Designing a minibinder for 4a-hydroxytetrahydrobiopterin dehydratase

The target is 4a-hydroxytetrahydrobiopterin dehydratase from Deinococcaceae. Its binding site combines the edge of a strand, the loops at either end and neighbouring helices.

Target sequence: MTLTHQEIQDQLPSGWTGSVSGISRDFTFESYEAGVAFAVHLALMAQRANHHPDTLTIGWKTVRVTYTTHSEGGVTGRDIAAARKVNTVIP

Starting minibinder, 74 residues: MSELLKLPATAEMRVGDRTVYLRFYREGDRIVVALGPDAEPVPVDSVEFNFDDDTVSLEWDGNRLTIPVEDIDR

Predicted starting complex, target first:
């Protein structure tokens, strides 16, 4: 069940932004190597939770993570929960 | 050719029904990646995994190449 814009704004975890189409956060690291390790960790965590990000982007000392629930056509509570979980594994 | 520094982590990214093997390198302050075990490493600005489309996208100097994971050697 997709969330309204207001519900998303009320529930977004710290550091995340977004709207009805998706939520995202940019993470910055002291090294490119740390960013790669973080991205691999998120991919493994997503596999275990059976809920993957929409996109996962590795740049220079950065990782951008986006969530949406494509099968529902918008952001759901699962996306919010996933974003909260990501916040708990920040190195 | 500039010196390539291999990162300690090789990525195994589960995308759709495939496991994508990426080898990550660094050349100075540039990201260098190889998609699959036999691919030649190439410099990029970013690597993006799209889990809805099951693609990997490489971006460099304003260019973008999107590769379905089924086309990547494992």

Binder residues Val47, Phe49 and Phe51 form backbone hydrogen bonds along the target's Asp54 to Ile58, while other binder side chains gather around its Tyr32 and Trp60. All structures and outcomes here are computed, not measured by experiment. Each design makes replacements in the template, the best binder so far.

Problem. A design has histidine in place of Asp52, a loop residue resting against the target's His70. How does this alter the interaction?

Solution. The predicted interaction is enhanced, and this design becomes the template. His52 keeps the same partner, and its ring may fit against another histidine better than a small carboxylate does.

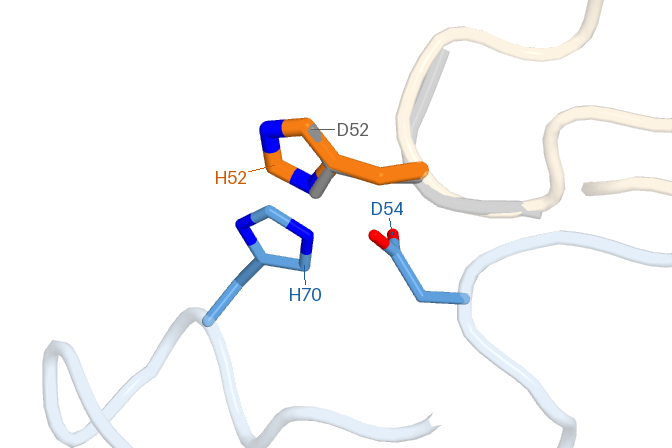
Histidine (orange) in place of Asp52 (gray), with the target's Asp54 and His70 in blue. Each close-up shows one of several predicted models, with close polar atoms joined by dashes; some don't hold up in repeat predictions, and the text doesn't count them.

Problem. Consider glutamate in place of Asp29 and methionine in place of Ile31. Asp29, in a loop, touches the target's Trp60, while Ile31, on strand 3, touches its Tyr32, Gly59 and Trp60. Does this design lose affinity?

Solution. No, it gains predicted affinity, and both replacements enter the template. Glu29 stays on Trp60, while Met31 meets the target's Tyr32, Ile58 and Gly59. Flexible methionine may settle here more easily than branched isoleucine, though this design cannot separate the two changes.

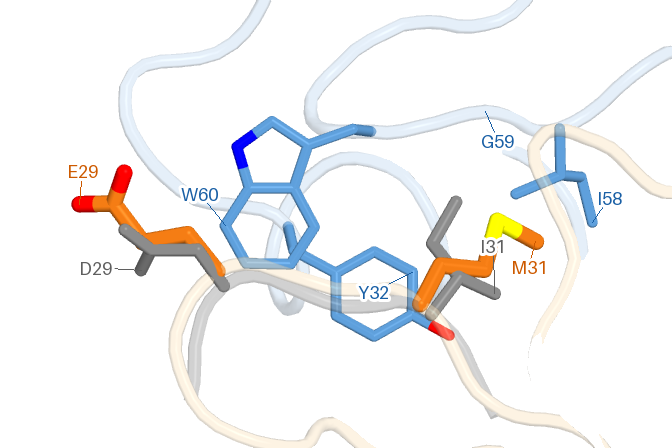
Methionine in place of Ile31 and glutamate in place of Asp29, with the target's Tyr32, Ile58, Gly59 and Trp60.

Problem. Assume alanine in place of Glu29 and leucine in place of Phe51. Glu29 touches the target's Trp60, and loop residue Phe51 lies against its His52 and Pro53 while pairing backbones with its Asp54. Is binding predicted to drop?

Solution. Yes, sharply, and the template stays. No reliable bound arrangement emerges, so new contacts are unknown. Losing the aromatic ring, the acid or both could be responsible.

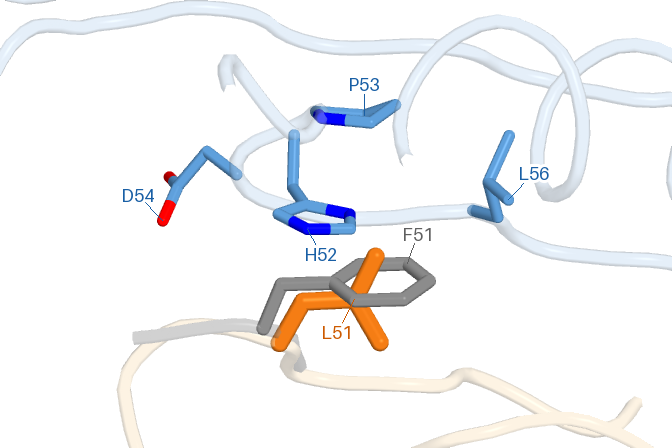
Leucine in place of Phe51, with the target's His52, Pro53, Asp54 and Leu56.

Problem. Take aspartate in place of Glu29, beside the target's Trp60, and serine in place of Glu48, which on strand 4 touches the target's Thr55 and hydrogen-bonds to its Thr57. State how the interaction changes.

Solution. The computed interaction is essentially unaltered, so the template is kept. Asp29 still meets Trp60, and Ser48 gives up Thr55 but keeps the bond to Thr57, for which a hydroxyl apparently suffices. Added contacts of binder Met31 with target Trp60, and binder Val47 with target Ile58, bring no net benefit.

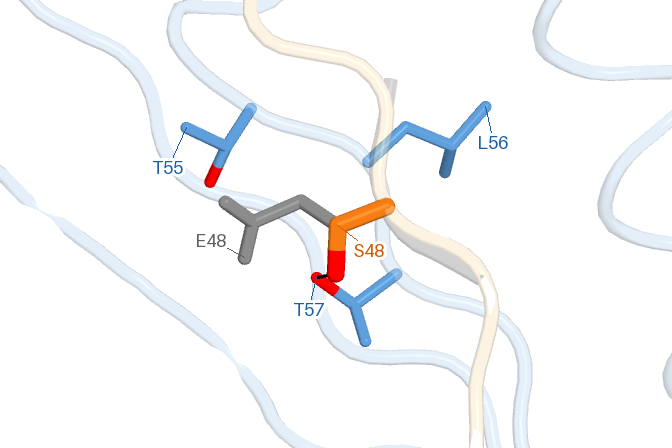
Serine in place of Glu48, with the target's Thr55, Leu56 and Thr57.

Problem. A design carries isoleucine in place of Tyr25, on strand 2, and serine in place of Phe49, on strand 4. The old residues make backbone hydrogen bonds to the target's Tyr32 and Leu56, respectively. Is affinity lost?

Solution. Yes, predicted affinity falls steeply, and the template stands. The binder can no longer be placed with confidence. Backbone bonds need no particular side chain, so one or both rings may instead support the strands that present them.

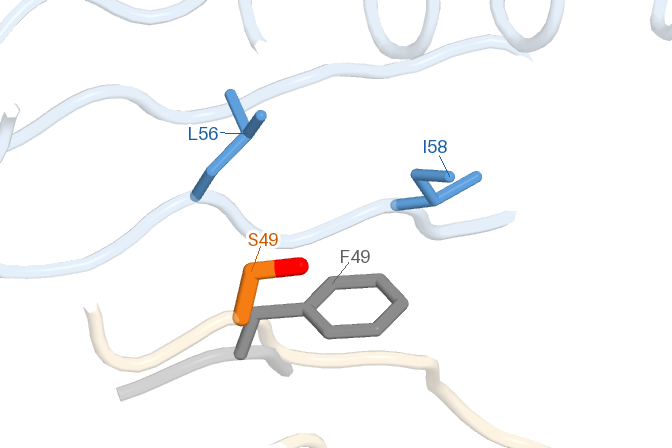
Serine in place of Phe49, with the target's Leu56 and Ile58.

Problem. Assume phenylalanine in place of Met31 and arginine in place of Glu48. Met31 sits against the target's Tyr32, Ile58 and Gly59, and Glu48 against its Thr55 and Thr57. Is binding expected to weaken?

Solution. Yes, it is expected to weaken greatly, and neither replacement is kept. Phe31 trades Tyr32 for the target's Trp60, and Arg48 touches both threonines without the hydrogen bond. Binder Leu7 leaves the target's Tyr32 and Glu33, and binder Tyr25 loses its bond to Tyr32, although binder His52 gains one to target Asp54. The rigid ring may push the binder off the helix, but arginine could contribute.

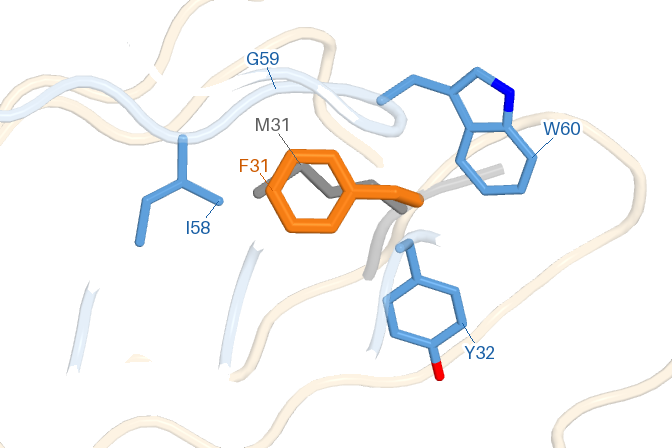
Phenylalanine in place of Met31, with the target's Tyr32, Ile58, Gly59 and Trp60.

Problem. Take aspartate in place of Thr10 and alanine in place of Val32. Thr10, on strand 1, has no lasting target contact, and Val32, on strand 3, only grazes the target's Tyr32. How does the interaction respond?

Solution. The modelled interaction is enhanced, and both replacements join the template. Neither new residue engages the target any more than before. Binder Met31 now reaches target Trp60, and binder Val47 leans on target Ile58, but those contacts arose earlier without a gain, so they do not explain this one.

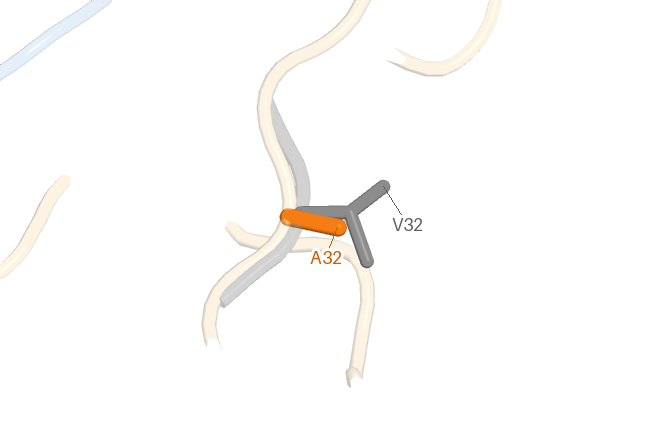
Alanine in place of Val32, with no target residue near enough to draw.

Problem. Now consider only aspartate in place of Glu29, the loop residue against the target's Trp60. Does the design lose affinity?

Solution. No, predicted affinity is preserved, and the template keeps glutamate. Asp29 also reaches Trp60, so either acid seems to serve. This suggests that Met31 supplied the earlier gain when positions 29 and 31 changed together.

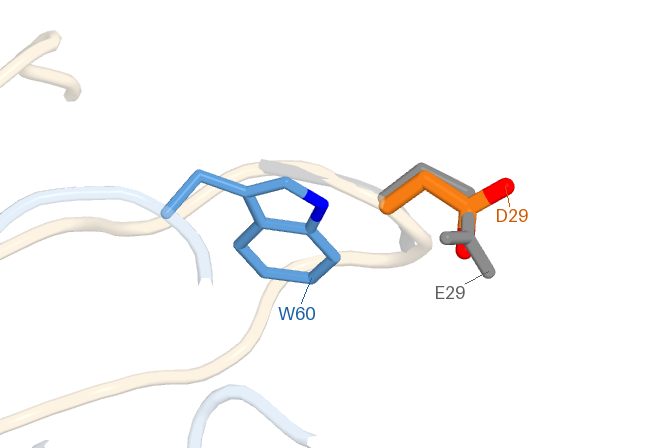
Aspartate in place of Glu29, with the target's Trp60.

Problem. Assume phenylalanine in place of Met31, by itself. The methionine now touches the target's Tyr32, Ile58, Gly59 and Trp60. Is binding predicted to drop?

Solution. Yes, by a wide margin, so methionine stays. Phe31 retains only Gly59 and Trp60. Binder Tyr25 loses its bond to Tyr32, and binder Leu5 parts from the target's Val36 and Ala37. The ring alone is enough to do harm, probably because it is too bulky and stiff for this space.

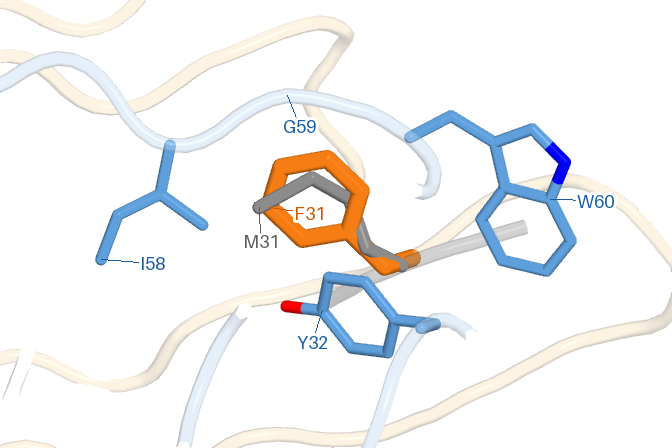
Phenylalanine in place of Met31, beside the target's Tyr32, Ile58, Gly59 and Trp60.

Problem. A design puts aspartate in place of Met31, amid the same target residues. State the effect on the interaction.

Solution. The predicted interaction is greatly diminished, and the template is unchanged. Asp31 touches the target's Tyr32 and Trp60 but not its Ile58 or Gly59. Along the target helix, binder Leu5 and Leu7 lose contacts while binder Ala9 and Met13 gain them. A short, charged group probably pays heavily for shedding water in this largely nonpolar spot.

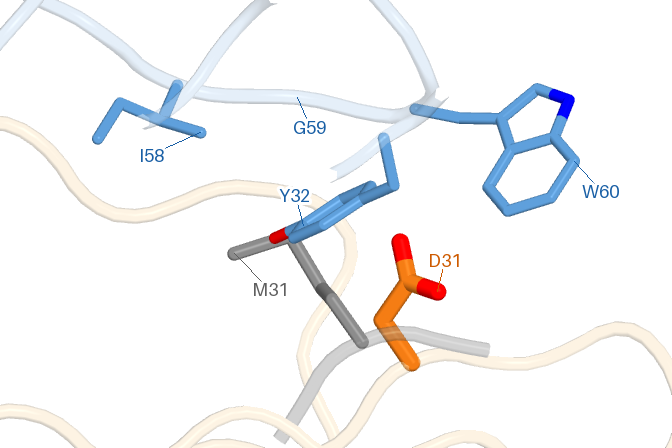
Aspartate in place of Met31, with the target's Tyr32, Ile58, Gly59 and Trp60.

Problem. Consider valine in place of Glu29, which lies against the target's Trp60. Is affinity lost?

Solution. Yes, computed affinity is lost, and glutamate stays. Val29 still touches Trp60, but binder Leu5 leaves the target's Val36 and Ala37 as binder Leu7 picks up Val36. Since both acids work here, the loop may prefer a charged or polar residue to a branched, nonpolar one.

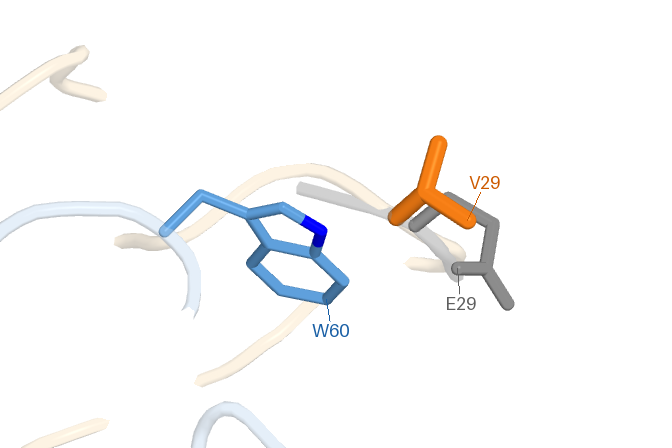
Valine in place of Glu29, with the target's Trp60.

Problem. Assume leucine in place of Met13 and glutamate in place of Arg14. These strand 1 residues touch the target's helical Ala43 and Gln47, respectively. Is binding predicted to fall?

Solution. No, it is predicted to stay about level, and the template remains. Both partners are retained, and Glu14 adds a backbone hydrogen bond to Gln47. Leucine preserves the nonpolar character, and a neutral glutamine can plausibly accept a neighbour of either charge.

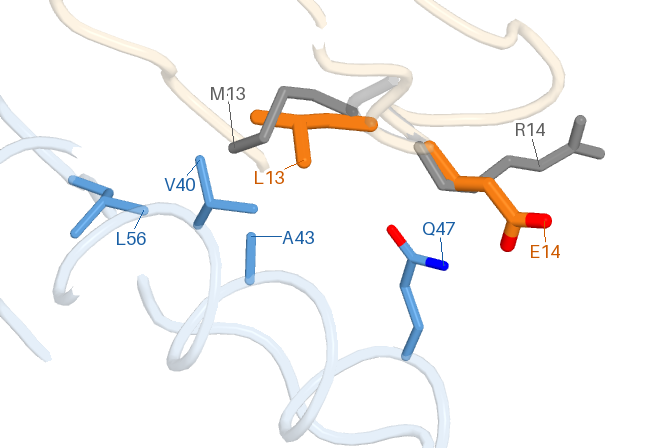
Leucine in place of Met13 and glutamate in place of Arg14, with the target's Val40, Ala43, Gln47 and Leu56.

Problem. Take serine in place of Glu48 on its own. The glutamate spans the target's Thr55 and Thr57, hydrogen-bonding to the latter. How is the interaction altered?

Solution. The modelled interaction is much the same, so the template keeps Glu48. Ser48 holds the bond to Thr57, and the lost contact with Thr55 appears dispensable.

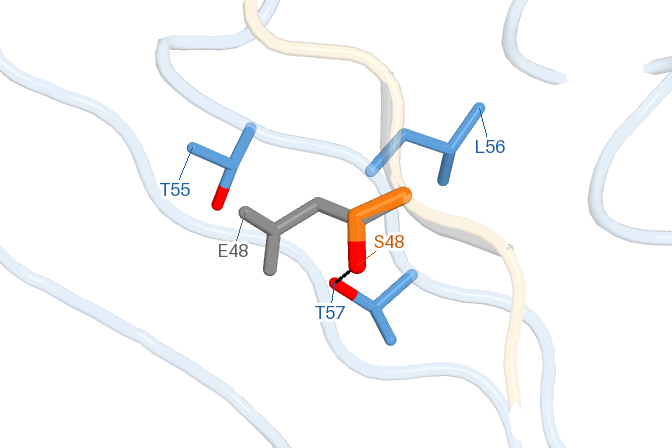
Serine in place of Glu48, beside the target's Thr55, Leu56 and Thr57.

Problem. A design has leucine in place of Met13, next to the target's Ala43, and phenylalanine in place of Tyr25, whose backbone bonds to the target's Tyr32. Does it lose affinity?

Solution. No, predicted affinity is preserved, though neither replacement is adopted. Both contacts persist, and binder Ala11 now meets target Val40. The tyrosine hydroxyl at position 25 seems unnecessary, as befits a bond made through the backbone.

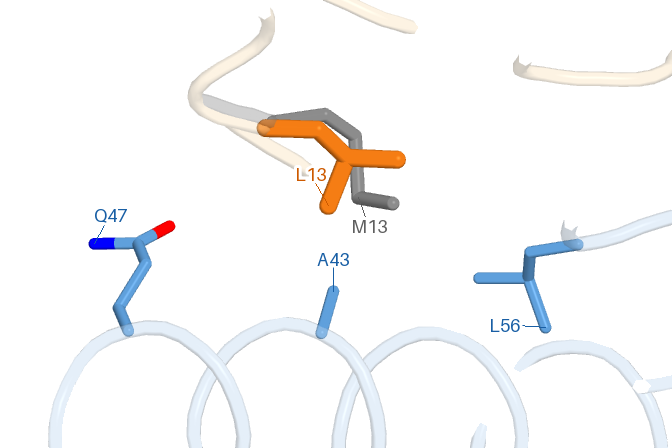
Leucine in place of Met13, with the target's Ala43, Gln47 and Leu56.

Problem. Assume isoleucine in place of Ala9, a strand 1 residue with no consistent target contact, and glutamate in place of Arg14, which touches the target's Gln47. Is binding expected to drop?

Solution. No, it is expected to hold roughly steady, and the template stands. Ile9 reaches the target's Glu33 and Val36, and Glu14 stays on Gln47. However, binder Leu5 leaves Val36 and binder Val47 no longer leans on target Ile58, which may offset the added contact.

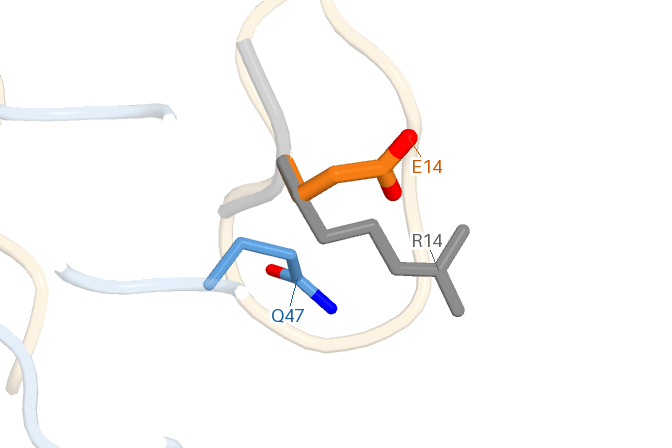
Glutamate in place of Arg14, with the target's Gln47.

Problem. Consider serine in place of Asp45, a strand 4 residue that only brushes the target's Ile58, Gly59 and Trp60. State how the interaction changes.

Solution. The computed interaction is essentially unaltered, and Asp45 stays. Ser45 is just as peripheral, so the charge here probably contributes little.

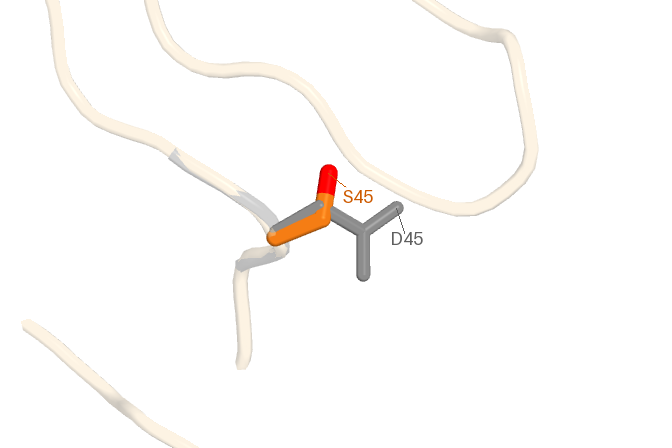
Serine in place of Asp45, with no target residue close enough to show.

Problem. A design has histidine in place of Asp45, at the same fringe of the target's Ile58, Gly59 and Trp60. Does it lose affinity?

Solution. No, predicted affinity is preserved, and the template is retained. His45 hardly reaches those residues, and binder Met31 slips off Ile58 at no evident cost. Position 45 seems too far out for its size to matter much.

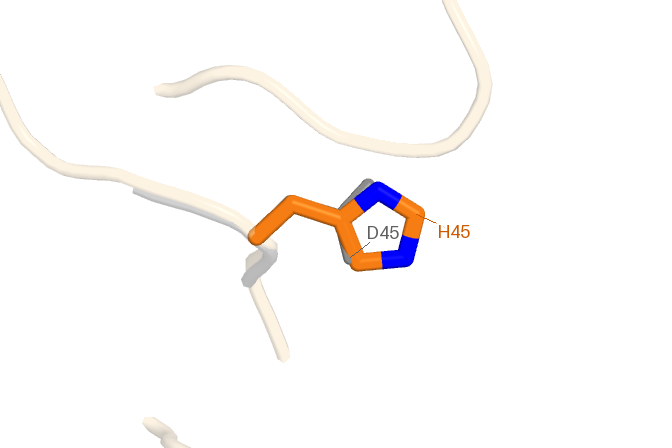
Histidine in place of Asp45, with no target residue near enough to appear.

The best design overall carries aspartate in place of Thr10, glutamate in place of Asp29, methionine in place of Ile31, alanine in place of Val32 and histidine in place of Asp52. It is predicted to bind far better than the starting design, with a confidently modelled interface.

Final sequence: MSELLKLPADAEMRVGDRTVYLRFYREGERMAVALGPDAEPVPVDSVEFNFHDDTVSLEWDGNRLTIPVEDIDR

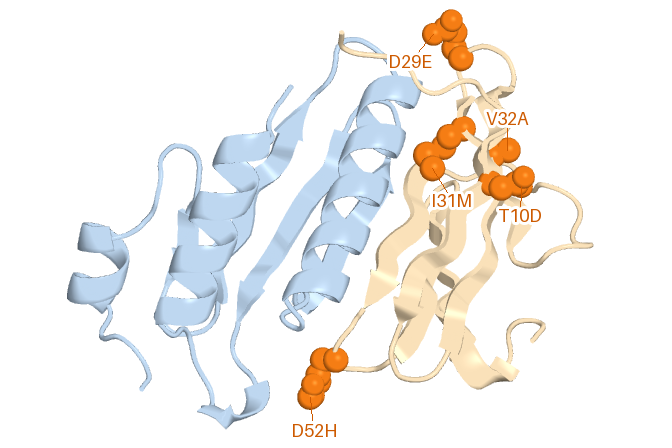
The whole final complex, with the target pale blue, the binder pale orange and the side chains that differ from the start as orange spheres.

For this target, the predictions favor a binder that pairs its backbone at positions 47, 49 and 51 with the target's Ile58, Leu56 and Asp54, and places flexible, nonpolar Met31 among the target's Tyr32, Ile58, Gly59 and Trp60. They also favor an acid at binder position 29, beside Trp60, and histidine at 52, against the target's His70. Binder Asp10 and Ala32 help as a pair, for unclear reasons. Binder Leu5, Leu7 and Phe24 cover the target helix, and binder Arg26 forms a salt bridge with target Glu33, though no design tests alternatives to these.

The predictions leave room for variety at binder positions 9, 13, 14 and 45, and accept glutamate or serine at 48, both bonding to the target's Thr57. They disfavor phenylalanine or aspartate at 31 and valine at 29. They also suggest keeping aromatic rings at binder positions 25, 49 and 51, with the caution that each ring is removed only alongside another replacement.